A minibinder against a bacterial PBS lyase

The starting design is a helical minibinder of 79 residues that lays its first two helices across a largely helical face of a bacterial PBS lyase. Every structure and outcome here is computed, with nothing measured in a laboratory.

Target sequence: MLEKEQAELVAVIADFLEMGHVENIMAMFKQDPALYALSGELLRDERFMVRMGMAVLFEEMMAIRPQEVPLAIPALLPLLAEETPWWRGEAVNLLGIIDTPEALAHLKPLADDPEPQIREMVADILAVS

Starting design: SEEEKRRRRARNLARRYVILLHEIGDPGFVREAAREILAAGKPDGDALGVDQEEVLDLVDELDAEDRREEREADEEDDQ

The two are predicted to dock like this:
């Protein structure tokens, strides 16, 4: 079943991101943009280095394949509703990197987020865009 | 501009660190904890084009702003 194969793929991608091998993952995402759908699972990884690697991946991919990166948006939206501000902040960061009108529209409600750092992050993103 | 993007990346990273550090509940050691995390994520910091010391200074600044706002709120309650 695809679920087992997907879980194995997510684990491999996360391991590479933790090790800083972003270029390998860039090559994978260029070959198969459907992998952006895994972004939510990858962003939930307990290892901070995996989440940092996701930010690097998105910045690099926006420089070379900006039209494909928004495919991640549906996978990021559930994180905006997480109870802890930590998960919300990670999703806000990636949506700000995507910077399309659709991504920014999802950020607007978080301008009223209970966490001050998230409100400021959203304000910063919207002010530059 | 690339400089505006660099500044935004540094501030966003610093805000995410402040959020993380407040979640672990050790505010007296925010800068030291952020330094340890940034040292572990050094390759990612380089790829984002951010200066590590700049991010640490922003973490201190943002954490201090939160502390000042908390004190001001307490003082208003004492009126």

Binder helix 1 makes the polar contacts: R11 and R15 form salt bridges with target D124, and R16 with target E90. Its L13, Y17, I19 and L20 cover a nonpolar patch formed by target F48, M52, P85 and W86. Helix 2 brings I37, D44, A47 and L48 against the target helix running from F48 to E59. Each round alters the working design, the best binder so far, and unless a variant takes its place, the substitutions are dropped.

Round 1 tries R15M/G41S, and the variant is predicted to bind worse. Binder R15 lies along target E120 and M121, hydrogen bonds to Q117 and pairs with D124, while binder G41 only grazes target M49. The variant cannot be placed reliably. Methionine lacks arginine's charge and hydrogen bond donors, a plausible cause, though the serine may contribute.

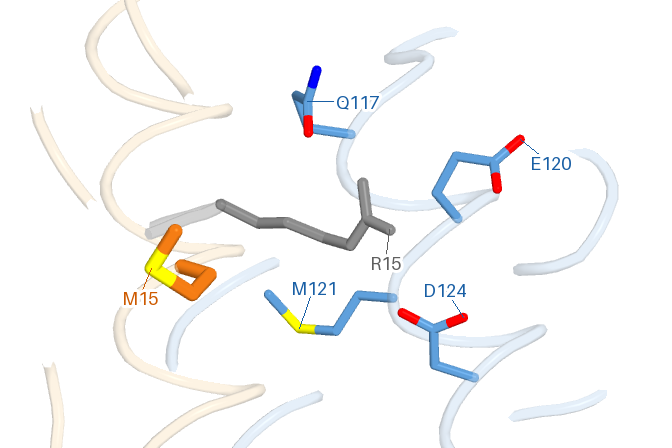
R15M overlaid on the earlier pose, with the old side chain in gray, the new in orange, and target Q117, E120, M121 and D124 in blue. In every panel, a dashed line is a polar contact in that particular model; a bond that most other predictions lack is treated as absent in the text.

With I19N/L20V/E23Y, round 2 is expected to give a weaker binder. Binder I19 and L20 flank target W86, with binder E23 at the fringe of the patch. No dependable pose emerges, but polar asparagine seems ill suited to the rings of target P85 and W86.

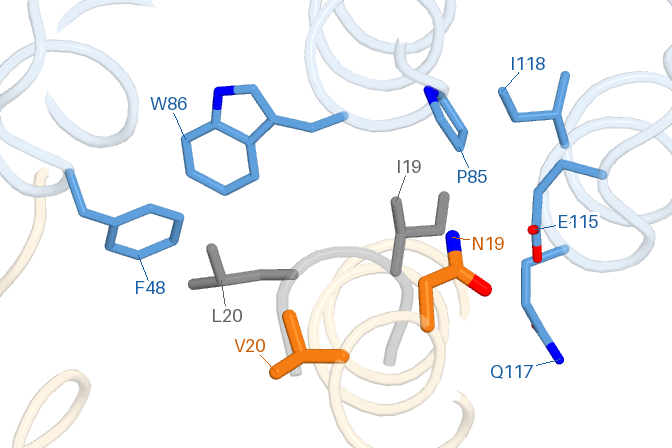
I19N and L20V overlaid on the earlier pose, near target F48, P85, W86 and Q117.

Round 3 introduces R9E/R11H/V18M, which is predicted to bind more weakly. Binder R11 originally pairs with target D124, binder V18 touches target Q117, and binder R9 just reaches target E59. The new arrangement is uncertain, though shedding positive charge beside two target carboxylates is probably unfavorable.

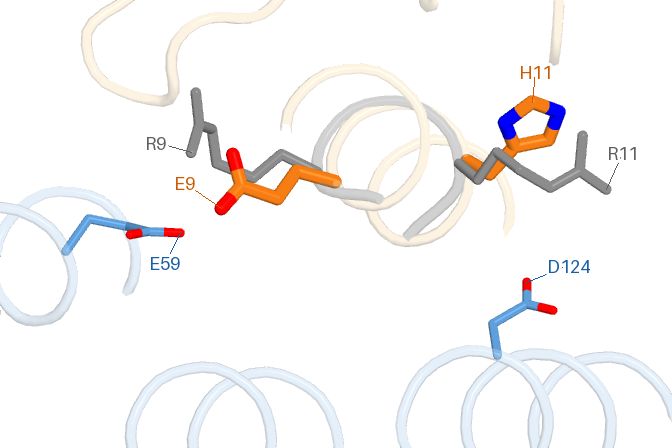
R9E and R11H beside target E59 and D124.

In round 4, L20V/A47L is predicted to bind about as well as the start, which remains the working design. Valine retains the contacts with target F48 and W86, suggesting that L20V was not the main liability in round 2. Binder position 47 shifts its contact from target V56 to M52, and binder R11 loses its salt bridge to target D124.

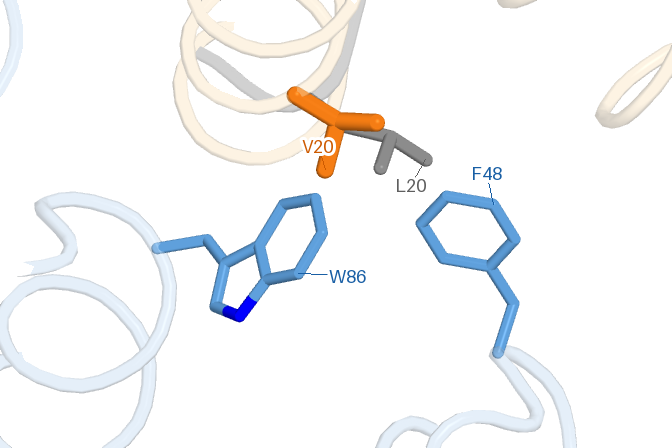
L20V beside target F48 and W86.

Round 5 brings D44F/L62Y, and the result is expected to be a far stronger binder. On binder helix 2, aspartate touches only target M52 and V56, whereas phenylalanine also reaches target E18, G20, M49 and G53. Position 62, on binder helix 3, hardly meets target Q117 before or after. The substitutions are not tested separately, but the contacts suggest a benefit from replacing a charge with a broad ring against methionines, valine and glycines. This variant becomes the working design.

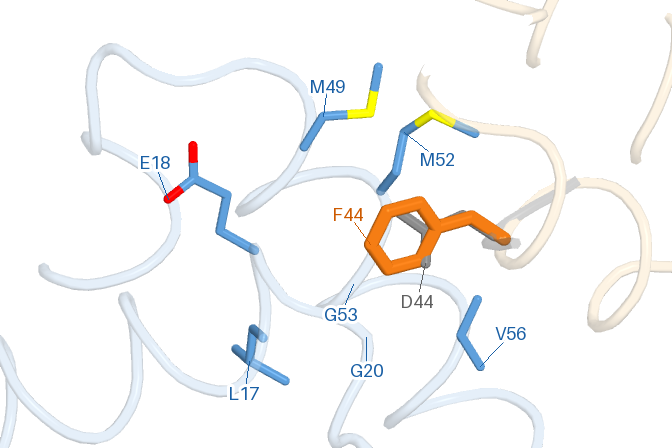
D44F among target E18, G20, M49, M52, G53 and V56.

R8M/Y17D, in round 6, is predicted to bind far worse. In the working design, binder R8 holds target D124 through a salt bridge and a hydrogen bond to its backbone. Methionine merely rests against target D124, I125 and V128. At binder position 17, aspartate still meets target F48, setting a charge against an aromatic ring. Either change could be costly.

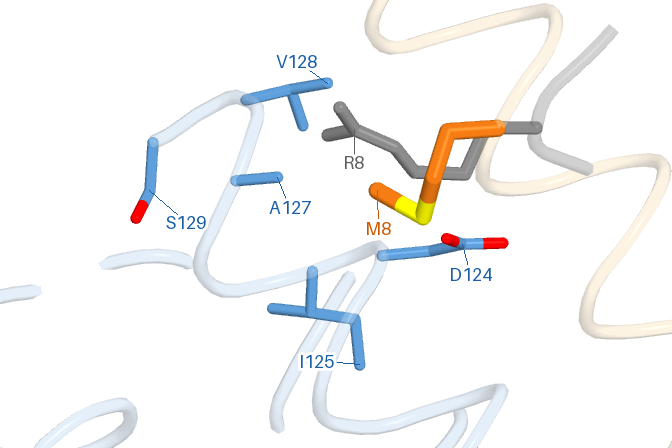
R8M beside target D124, I125 and V128.

Round 7 tests R11H/L13I, which is predicted to bind far more weakly. The shorter histidine loses the salt bridge to target D124, and isoleucine, branching closer to the backbone than leucine, nearly loses touch with target M52. Binder V18 also leaves target Q117. Reach appears to matter along this helix, and a new salt bridge from binder R9 to target E59 does not compensate.

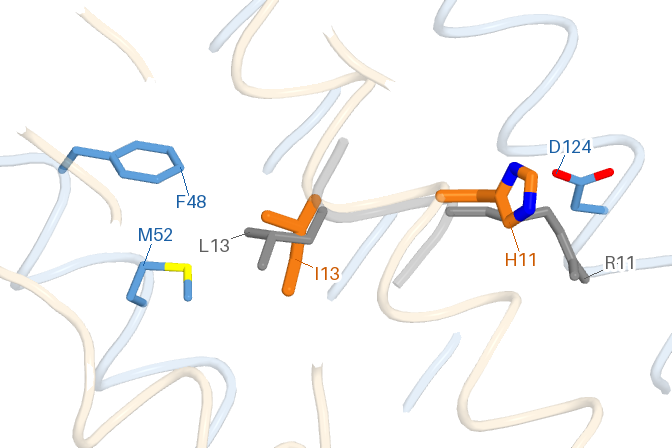
L13I and R11H with target F48, M52 and D124.

For R8Q/A40V/F44Y in round 8, predicted binding is essentially unchanged, and the working design stays. Glutamine keeps the hydrogen bond to the backbone of target D124 without the salt bridge, and valine settles against target M49. Tyrosine occupies much the same site as phenylalanine, adding a hydrogen bond to the backbone of target L17, so either ring seems acceptable. Binder R15 trades its salt bridge with target D124 for a hydrogen bond to target Q117.

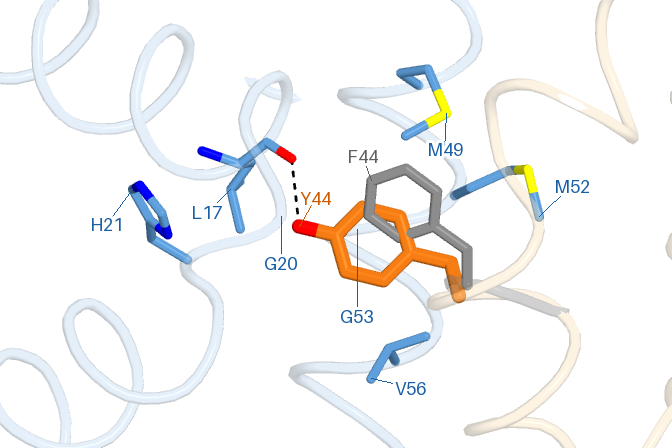
F44Y among target L17, G20, M49, M52, G53 and V56.

Round 9 combines R16L/I24D/A47Y, and a weaker binder is expected. Leucine stays against target E90, N93 and M121 but cannot form arginine's salt bridge, while aspartate gives up isoleucine's contact with target W86. Binder L13 and L20 also lose target M52 and F48, respectively. These losses apparently outweigh the new tyrosine's hydrogen bond to target E23.

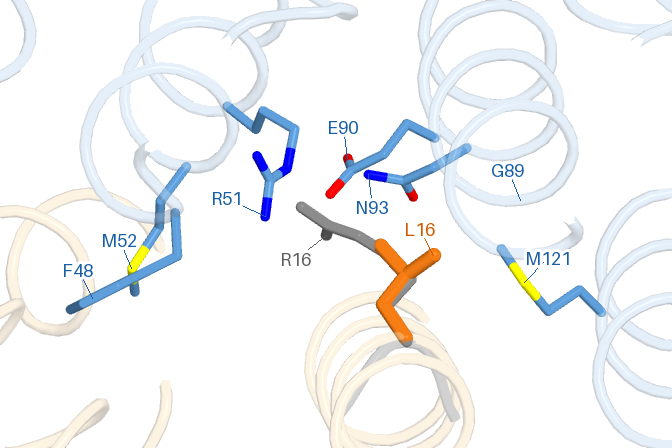
R16L near target G89, E90, N93 and M121.

The round 10 variant, I19K/E69V, is predicted to bind much worse. Binder I19 nestles among target P85, W86, E115 and Q117, whereas binder E69 only brushes target P116. With no trustworthy pose, the reason is an inference: lysine, like the earlier asparagine, may be too polar for this site despite the nearby glutamate.

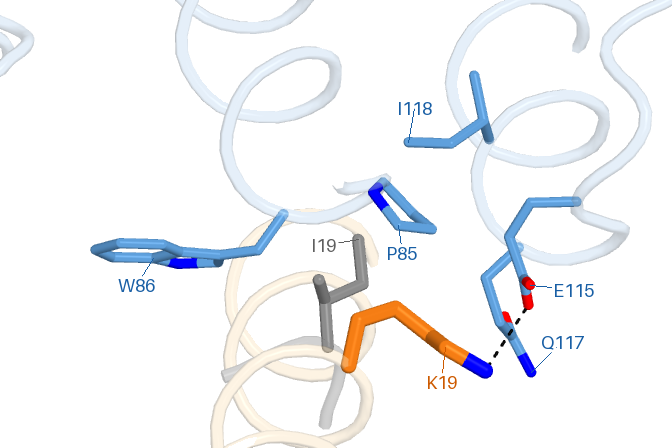
I19K among target P85, W86, E115 and Q117.

Round 11 makes E4Y/R9K near the start of binder helix 1, and the design is predicted to bind more weakly. Tyrosine gains a contact with target V128, but lysine scarcely reaches target E59, where arginine had rested. Binder R15 also loses its salt bridge to target D124. That loss is tolerated in round 8, so the contacts offer only a partial explanation.

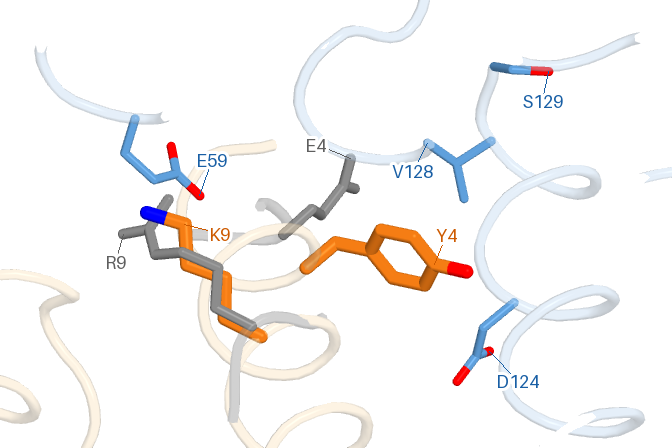
E4Y and R9K with target E59, D124, V128 and S129.

In round 12, R8Y/R16Y/I19Y is expected to be a far weaker binder. It removes the arginines that pair with target D124 and E90, and replaces the compact isoleucine beside target W86 with a large ring. Lost charge pairing and crowding are both plausible, but the modelled complex is too uncertain to distinguish them.

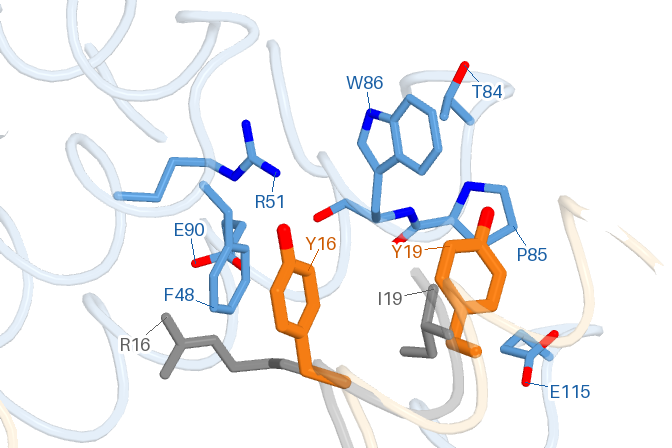
R16Y and I19Y overlaid on the earlier pose, near target F48, P85, W86 and E90.

Round 13 turns to N12R/G41N, which is predicted to bind worse. Binder N12 touches only target M121, while arginine adds a salt bridge to target E59, a hydrogen bond to N93 and contact with I125. The new binder N41 meets target M49 and M52. Although binder R15 again exchanges target D124 for a hydrogen bond to Q117, the contacts do not explain the decline.

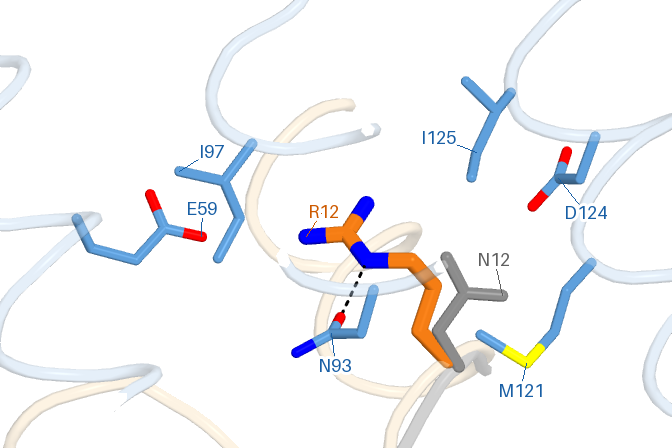
N12R among target E59, N93, M121 and I125.

With R15Y/L48D/D66Y in round 14, the design is predicted to bind far more weakly. Beforehand, binder R15 pairs with target D124, binder L48 leans on target V56, and binder D66 hydrogen bonds to target Q117 close to E115. The variant has no well-defined placement. Losing the arginine and bringing a carboxylate to a nonpolar contact are both reasonable suspects.

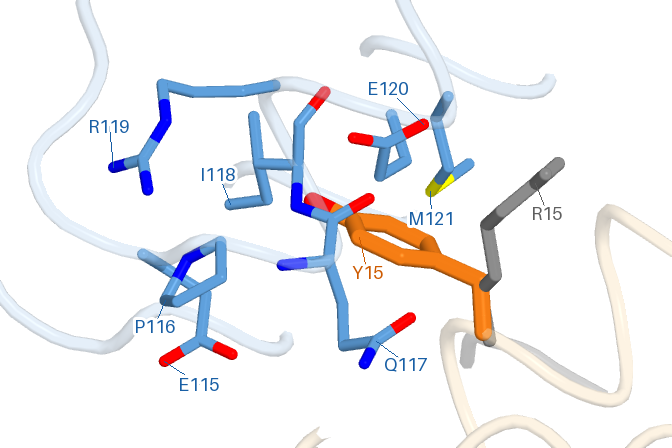
R15Y overlaid on the earlier pose, near target Q117, E120 and M121.

Round 15 applies R7A/Y17L/D66Y, and this variant is predicted to bind more tightly, becoming the working design. Binder position 7 has no lasting target contact in either form. Leucine keeps a nonpolar surface against target F48, which binder L13 now also touches. At binder position 66, tyrosine gives up the hydrogen bond to target Q117 but lies against target E115, plausibly relieving repulsion between two carboxylates. No substitution can be credited alone, though D66Y now looks an unlikely cause of the round 14 result.

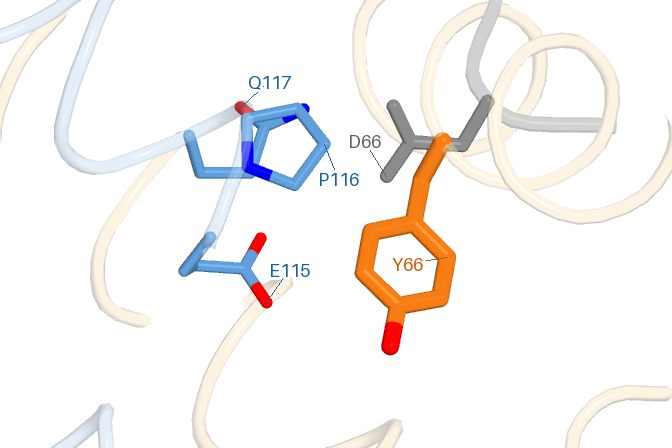
D66Y beside target E115, P116 and Q117.

L20I/I37L, in round 16, is predicted to bind about equally well and is not carried forward. Both binder positions lose target F48. The new I20 keeps target W86, while the new L37 only skims target M49. Binder Y66 gains a contact with target Q117, which may offset these losses.

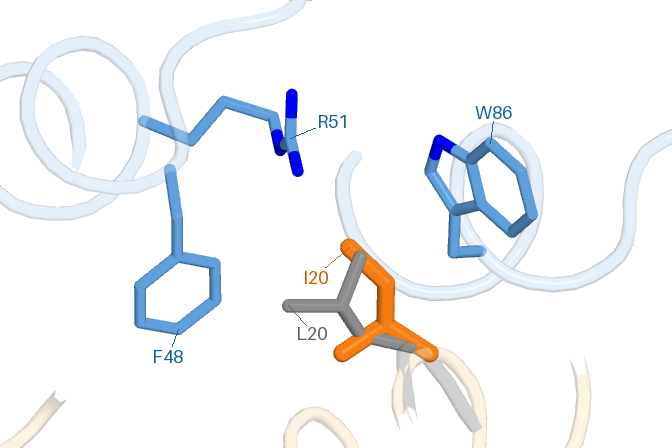
L20I beside target F48, R51 and W86.

The best design overall is the round 15 variant, carrying R7A/Y17L/D44F/L62Y/D66Y, and it is predicted to bind far better than the start. In its confidently modelled interface, helix 3 also takes part: binder Y62 makes a backbone hydrogen bond with target Q117, and binder E69 pairs with target R119.

Final design: SEEEKRARRARNLARRLVILLHEIGDPGFVREAAREILAAGKPFGDALGVDQEEVLDLVDEYDAEYRREEREADEEDDQ

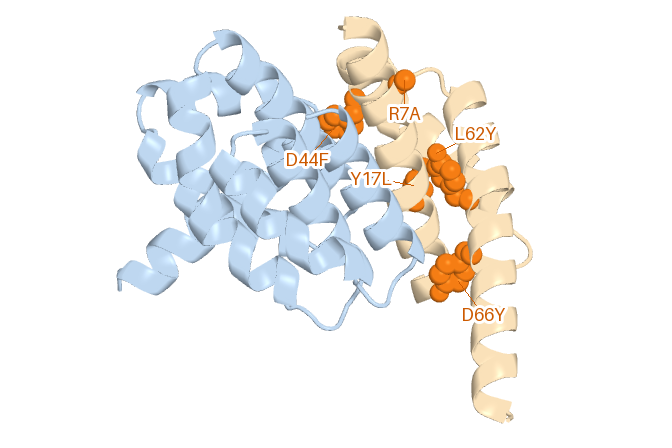
The whole final complex, with the target in pale blue, the binder in pale orange and side chains that differ from the start as orange spheres.

Against this target, the predictions favor a nonpolar center bordered by long, positively charged side chains, although every inference rests on grouped substitutions. The center takes an aromatic ring at binder position 44, against target M49, M52, G53 and V56, and aliphatic side chains at binder positions 13, 17, 19 and 20, over target F48, M52, P85 and W86. Binder position 20 appears to tolerate several shapes, while L13 and I19 are best retained. At the border, the predictions favor arginines at binder positions 11, 15 and 16, facing target D124, Q117 and E90, and an uncharged residue such as tyrosine at binder position 66, beside target E115. They disfavor carboxylates against nonpolar target surface, polar or bulky replacements for binder I19, and stripping those arginines from helix 1. Added contacts alone do not ensure stronger predicted binding.